Biochemist: The target is a TonB C-terminal domain-containing protein from Cytophagales.

Its sequence: MTLKNYLPYLVLFLAFTFTAQQAIGQERIYKMAQNPPKPKRGLEAFHEHVTQNVQKYKSGARGNVFVQFVVEKDGKLSNIKVLKGVGNTNKAVIKALETAPRWLPGKQNGRPVRVQKILAVKIG

The starting nanobody, numbered sequentially along the chain: EVQLVESGGGLVQPGRSLTLSCAASGFTFSGNFNGWYRQAPGKQRELVAAILFKAISYADSVKGRFTISRDNAKNSIYLQMNSLRPEDTALYYCAAFDSSKAVWYWGQGTQVTVSS

Structure prediction before any mutation:
């Protein structure tokens, strides 16, 4: 086989290895990112969104909710765990995070990455 | 290396008080989620008290009796436990989430036993 006959296979091999490396990297949850994720419309708008959803479910709910989640590479929130909720409202908190406007994802070396966060949200 | 070290546990009679302490080394409590957890034999571990910045919350079973606090100068958190009941008997753990590294740290636990 001549060098010309190997070029298509070299291109396919390089494309395959690049794709495999990308797939592996996409599954990691970063412990720390160079640029941390943040809500696109600011933390106040995020807190208001959560508060409105919780109080729509239970209008008298008050207190601090502590929530753990992953900010995905596309800015969606996933792996949502209520570490401490208020008045049996955990499902409403989870729904609020699932329906939140997308965050700006964290970045590592200019690339979006998955980042775990914990926040406190004051309800009421 | 990060270490969280609990102290202040012991055997006390119902109605009495204890103060638990947790000192951190290699890690700073301020600015991170801090919590006191407990686990009684045969039960699941539960969050008893939590603090993040000025936000504080308690389990319903301890509201009005327990108080979490943080001393930034000593890099320590505390759990003041008043009006102790037999159902407060458990191994109490100090825990924190380092937001900059996205990792949890846990202490070894300190035993609290409330019995006549």
């Amino acid at each position: 086989m001549t060098l010309k006959n190997y070029l298509p296979y070299l291109v396919l091999f390089l494309a395959f290895t690049f794709t495999a490396q990308q797939a592996i990297g996409q599954e990691r949850i970063y412990k720390m990112a160079q640029n941390p994720p943040k809500p696109k419309r600011g933390l106040e708008a995020f807190h208001e969104h959560v508060t409105q959803n919780v109080q729509k479910y239970k209008s008298g709910a008050r207190g601090n909710v502590f929530v753990q989640f992953v900010v995905e590479k596309d800015g969606k929130l996933s792996n949502i765990k209520v570490l401490k909720g208020v008045g049996n409202t955990n499902k409403a908190v989870i729904k609020a995070l699932e329906t939140a406007p997308r965050w700006l994802p964290g970045k590592q070396n200019g690339r979006p990455v998955r980042v775990q966060k914990i926040l406190a949200v004051k309800i009421g | 290396e990060v270490q969280l070290v609990e102290s202040g546990g012991g055997l006390v009679q119902p109605g009495r008080s204890l103060t638990l302490s947790c000192a951190a080394s290699g890690f700073t409590f301020s600015g991170n989620f801090n919590g006191w957890y407990r686990q009684a034999p045969g039960k699941q571990r539960e969050l008893v008290a939590a603090i993040l910045f000025k936000a504080i919350s308690y389990a319903d079973s301890v509201k009005g009796r327990f108080t979490i606090s943080r001393d930034n100068a000593k890099n320590s958190i505390y759990l003041q436990m008043n009006s102790l009941r037999p159902e407060d008997t458990a191994l109490y753990y100090c825990a924190a989430f380092d937001s900059s590294k996205a990792v949890w740290y846990w202490g070894q636990g300190t035993q609290v036993t409330v019995s006549s």

Structural biologist: Every structure and effect here is a computed prediction, unconfirmed by experiment.

Biochemist: The first step is S57I, in the binder's CDR2. What happens?

Structural biologist: It is predicted to diminish binding. S57 rests against target F66, and although isoleucine might seem a natural partner for that ring, the variant has no reliable bound arrangement. The starting sequence remains the working design.

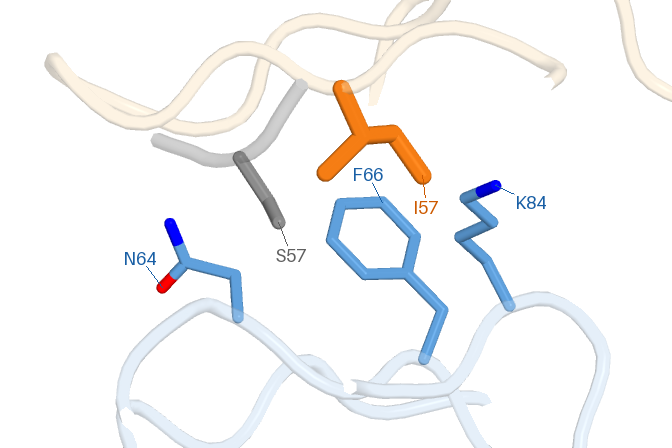
S57I near target N64, F66 and K84, with the old side chain gray, the new one orange and target residues blue. Here and below, any dashes link polar atoms that lie close in one sampled model; the text counts only contacts that most of the models share.

Biochemist: What about F33H, in CDR1?

Structural biologist: The predicted effect is negative. F33 sits on a hydrophobic patch formed by target F66, L83 and I118. Histidine's placement is uncertain, but its polar ring probably suits that patch less well.

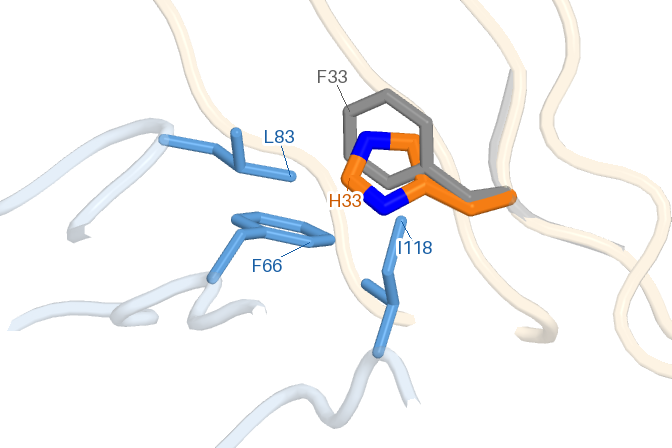
F33H overlaid on the earlier pose, with target F66, L83 and I118.

Biochemist: And Y58W in CDR2 with W104S in CDR3?

Structural biologist: The pair is predicted to destabilize the complex. Y58 has a backbone hydrogen bond with target K84, while W104 hydrogen-bonds to target Q68 and covers L83 and I118. Serine would give up much nonpolar surface, but the new contacts are unclear and either change could be responsible.

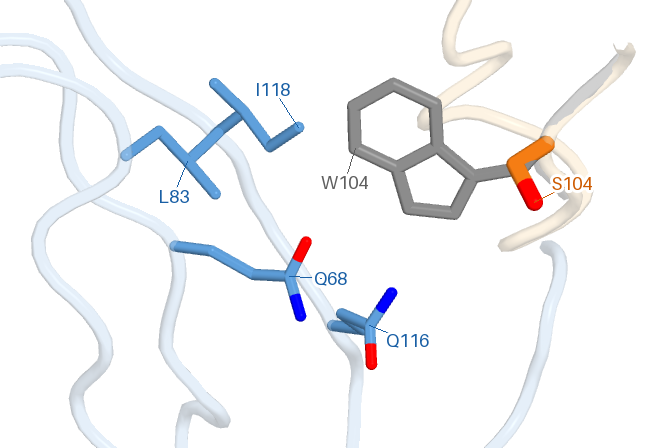
W104S overlaid on the earlier pose, with target Q68, L83, Q116 and I118.

Biochemist: What does A102G do in CDR3?

Structural biologist: The predicted effect is about neutral, so alanine stays. A102 lies against target K31, with a hydrogen bond between their backbones. Glycine only grazes target K31 and Q116, and binder W104 loses its bond to Q68, apparently at little cost.

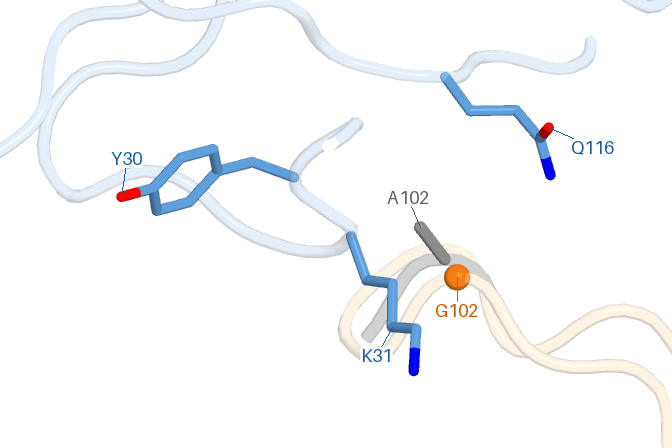
A102G beside target Y30, K31 and Q116.

Biochemist: Next come A50W in CDR2 and K101E in CDR3.

Structural biologist: Together they are predicted to diminish binding. A50 contacts target F66, while K101 just brushes target K31 and M32. The variant cannot be placed reliably, and added bulk cannot be separated from reversed charge as the cause.

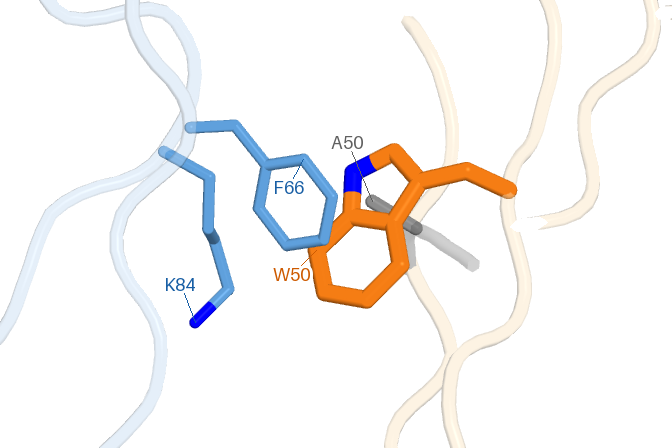
A50W beside target F66 and K84.

Biochemist: How does S99Y fare in CDR3?

Structural biologist: It is predicted to destabilize the complex. S99 hardly reaches target K31 and tyrosine's position is uncertain, so the contacts offer no explanation.

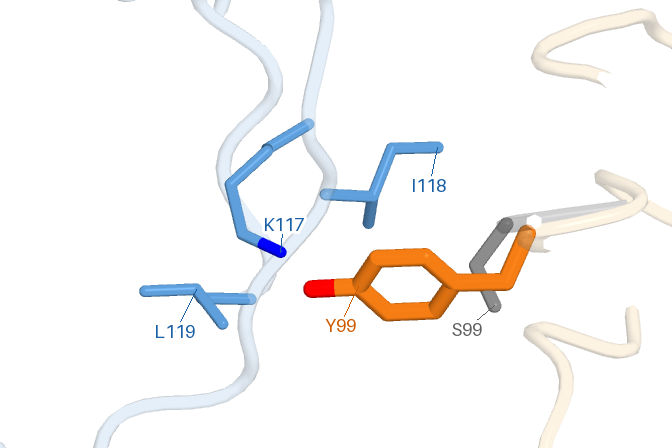
S99Y overlaid on the earlier pose, with target K117, I118 and L119.

Biochemist: And S57F?

Structural biologist: The predicted effect is negative. Serine's contact with target F66 gives way to no dependable arrangement. As with isoleucine, a larger hydrophobic group seems unwelcome here.

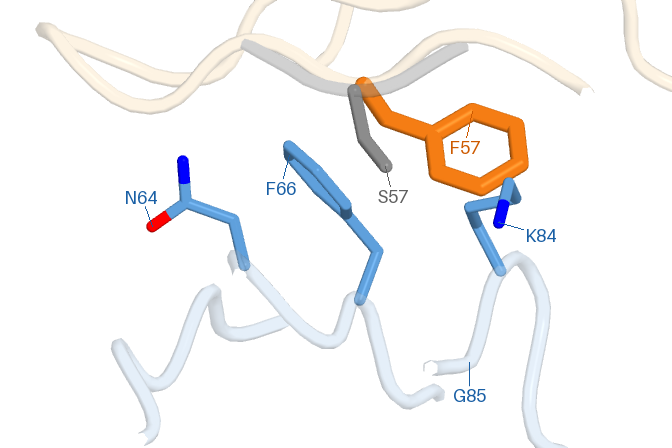
S57F overlaid on the earlier pose, with target N64, F66, K84 and G85.

Biochemist: What about S57D with S99D?

Structural biologist: They are predicted to boost binding, and both enter the working design. Where serine touched target F66, D57 hydrogen-bonds to the backbone of target N64 and lies against K84. Residue 99 shifts from grazing target K31 to grazing Q116, K117 and I118. Binder L52 also gains contact with I118, though binder K63 nears the like-charged K84. The acids may complement the target's lysines, but neither earns the credit alone.

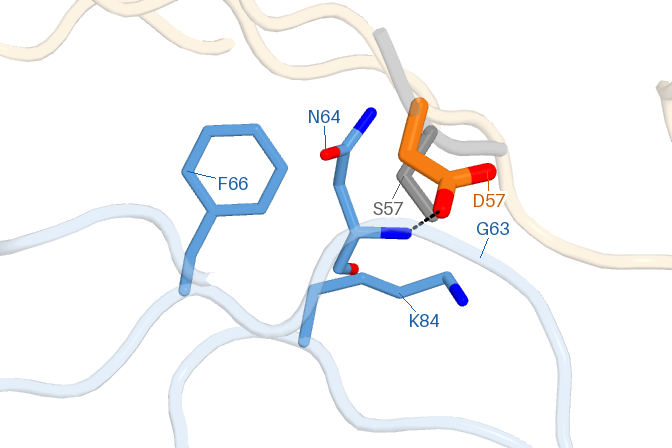
S57D beside target G63, N64, F66 and K84.

Biochemist: From there, what does F97V do in CDR3?

Structural biologist: It is predicted to diminish binding. F97 lies across target Q116 and I118. Valine's contacts are uncertain, but it is probably too short to cover the same surface.

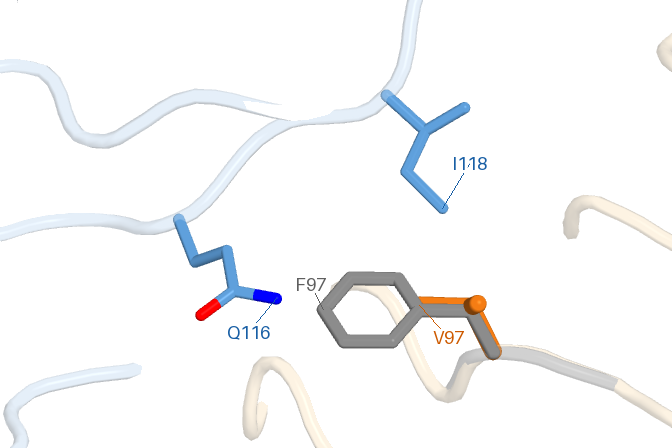
F97V overlaid on the earlier pose, with target Q116 and I118.

Biochemist: And D57E?

Structural biologist: Predicted binding is essentially unchanged, so aspartate stays. Glutamate keeps the bond to target N64 and the contact with K84, while also leaning on N64 and F66. Elsewhere contacts are traded: binder K101 gains a backbone bond to target K31, for instance, while binder I56 loses one to N64. Either acid seems to fit.

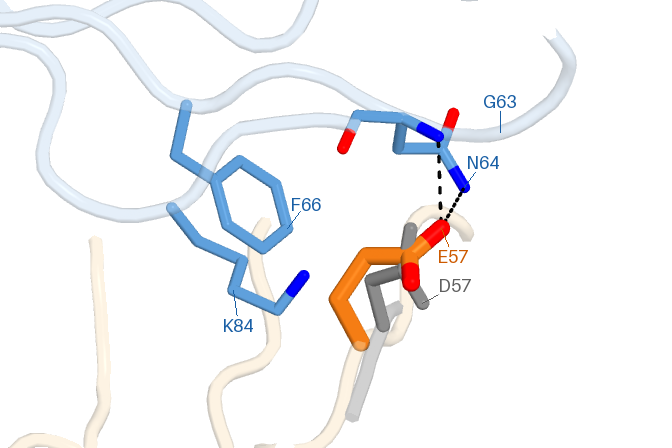
D57E beside target G63, N64, F66 and K84.

Biochemist: The next step combines F33L and A102Y.

Structural biologist: That is predicted to destabilize the complex severely, leaving no trustworthy arrangement. F33 covers target F66, L83 and I118, while A102 at this point only skims target Y30 and Q116. Leucine may underfill the patch, tyrosine may crowd its neighbours, or both.

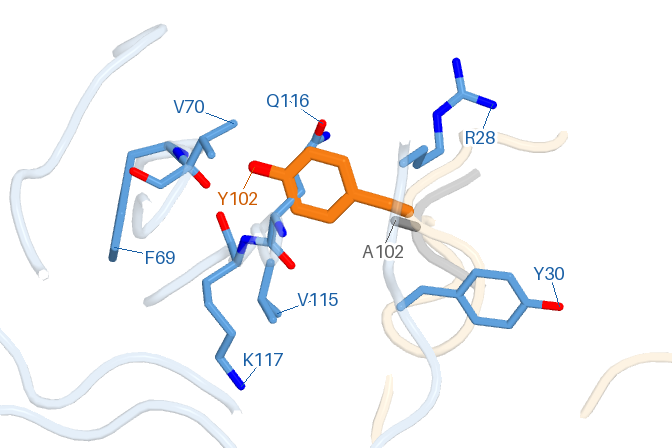
A102Y overlaid on the earlier pose, with target residues including Y30, V115 and Q116.

Biochemist: What about D57V with F97S?

Structural biologist: The predicted effect is strongly negative. Valine cannot reproduce aspartate's hydrogen bond to target N64, and serine lacks the ring that covers target Q116 and I118. Both losses may matter, though the new contacts cannot be established.

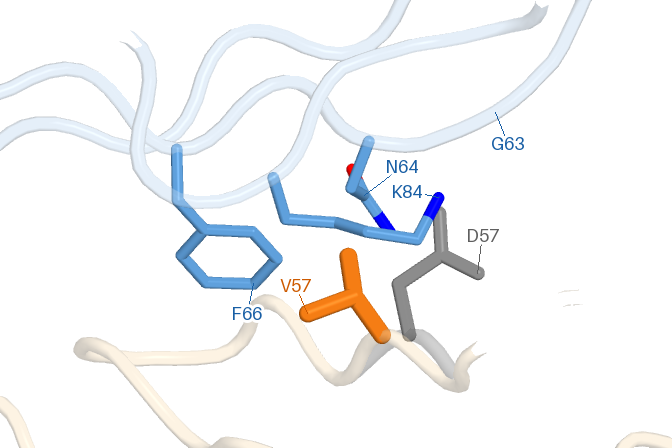
D57V overlaid on the earlier pose, with target G63, N64, F66 and K84.

Biochemist: And I56T, in CDR2?

Structural biologist: It is predicted to diminish binding. I56 has a backbone hydrogen bond with target N64, whereas threonine only brushes N64 and F66. The side chain may influence how this loop sits.

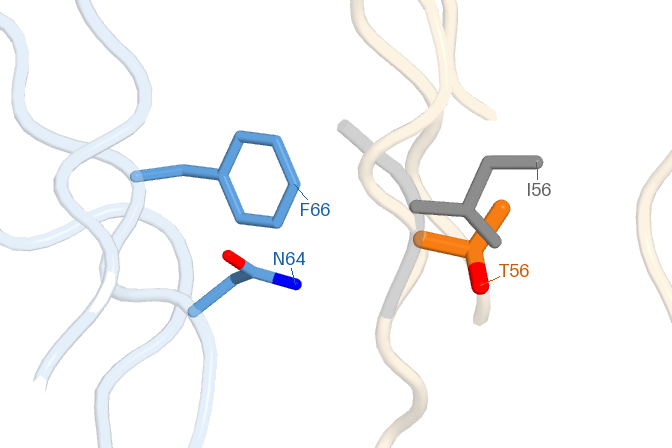
I56T beside target N64 and F66.

Biochemist: How does A50M fare?

Structural biologist: It is predicted to stabilize the complex and joins the working design. Alanine touches only target F66, but the long, flexible methionine also reaches K84, and binder L52 picks up target A120. That packing seems to outweigh the losses: binder L47 leaves K84, and both I56 and D57 give up their bonds to N64.

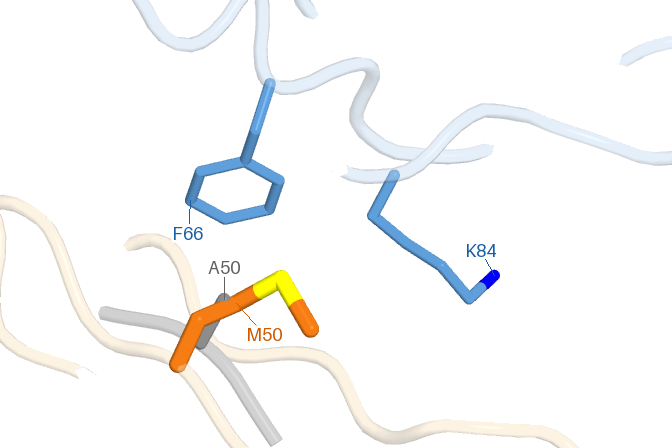
A50M beside target F66 and K84.

Biochemist: What does A102S do?

Structural biologist: It is predicted to boost binding greatly and is carried forward. In the working design, A102 again rests on target K31 with their backbones bonded. Serine keeps that bond and adds one to the backbone of target Q116. Its small hydroxyl probably helps tie CDR3 to both a loop and a strand of the target.

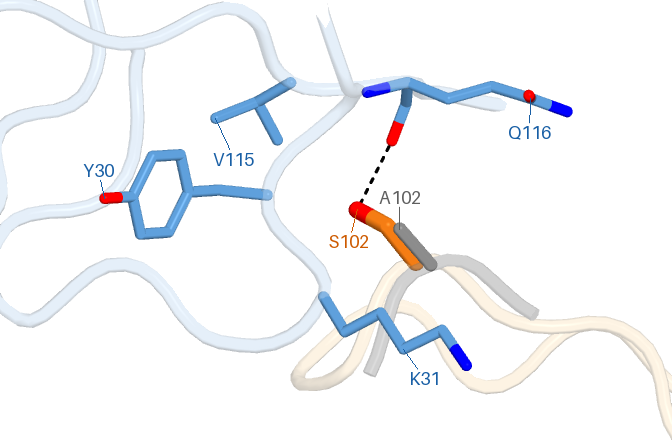
A102S beside target Y30, K31, V115 and Q116.

Biochemist: And M50I?

Structural biologist: The predicted effect is strongly negative. Isoleucine still meets target F66 and K84, and binder L47 and W104 regain contacts, but binder F33 comes off F66. Branching near the backbone may disturb the packing around that ring, though the contacts hardly explain so large a drop.

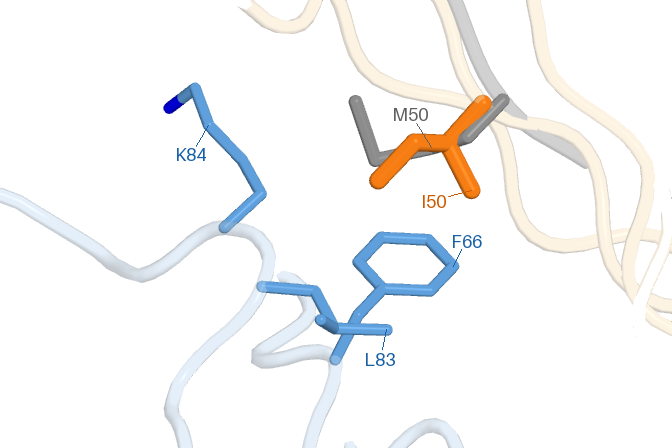
M50I beside target F66, L83 and K84.

Biochemist: What about Y58I?

Structural biologist: It is predicted to diminish binding sharply. Y58 now scarcely touches target K84 and the variant has no reliable placement, so direct contacts do not account for this. Tyrosine may support the nanobody's own shape.

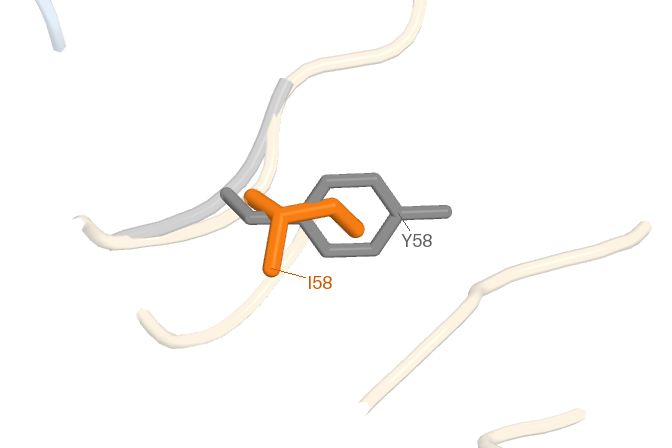
Y58I overlaid on the earlier pose, with no target residue close enough to draw.

Biochemist: Which design comes out best overall?

Structural biologist: The one carrying A50M, S57D, S99D and A102S. It is predicted to bind far better than the start, with a confidently modelled interface.

Its sequence: EVQLVESGGGLVQPGRSLTLSCAASGFTFSGNFNGWYRQAPGKQRELVAMILFKAIDYADSVKGRFTISRDNAKNSIYLQMNSLRPEDTALYYCAAFDDSKSVWYWGQGTQVTVSS

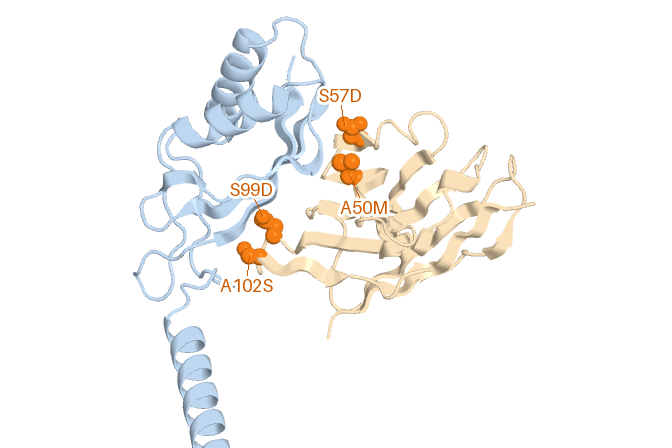
The final complex, with the target pale blue, the binder pale orange and the changed side chains as orange spheres.

Biochemist: So what does this target want from a binder?

Structural biologist: The predictions favor hydrophobic cover for its strands. Binder F33, M50, L52 and A55 gather around target F66, while binder F33, F97 and W104 cover target I118. That argues for aromatic rings at 33 and 97, probably also 104, and flexible methionine at 50.

Around that core, they favor polar partners. In the final model, binder D57 and D99 form salt bridges with target K84 and K117 respectively, although their benefit is seen only as a pair, and glutamate also serves at 57. Binder K101 and S102 bond to the backbone of target K31, with the small serine also reaching the backbone of Q116.

They disfavor bulky hydrophobic groups at 57, tyrosine at 99, isoleucine at 50, and smaller or more polar replacements for F33 and F97. They also favor keeping binder I56 and Y58, even though neither makes much direct contact in the final complex.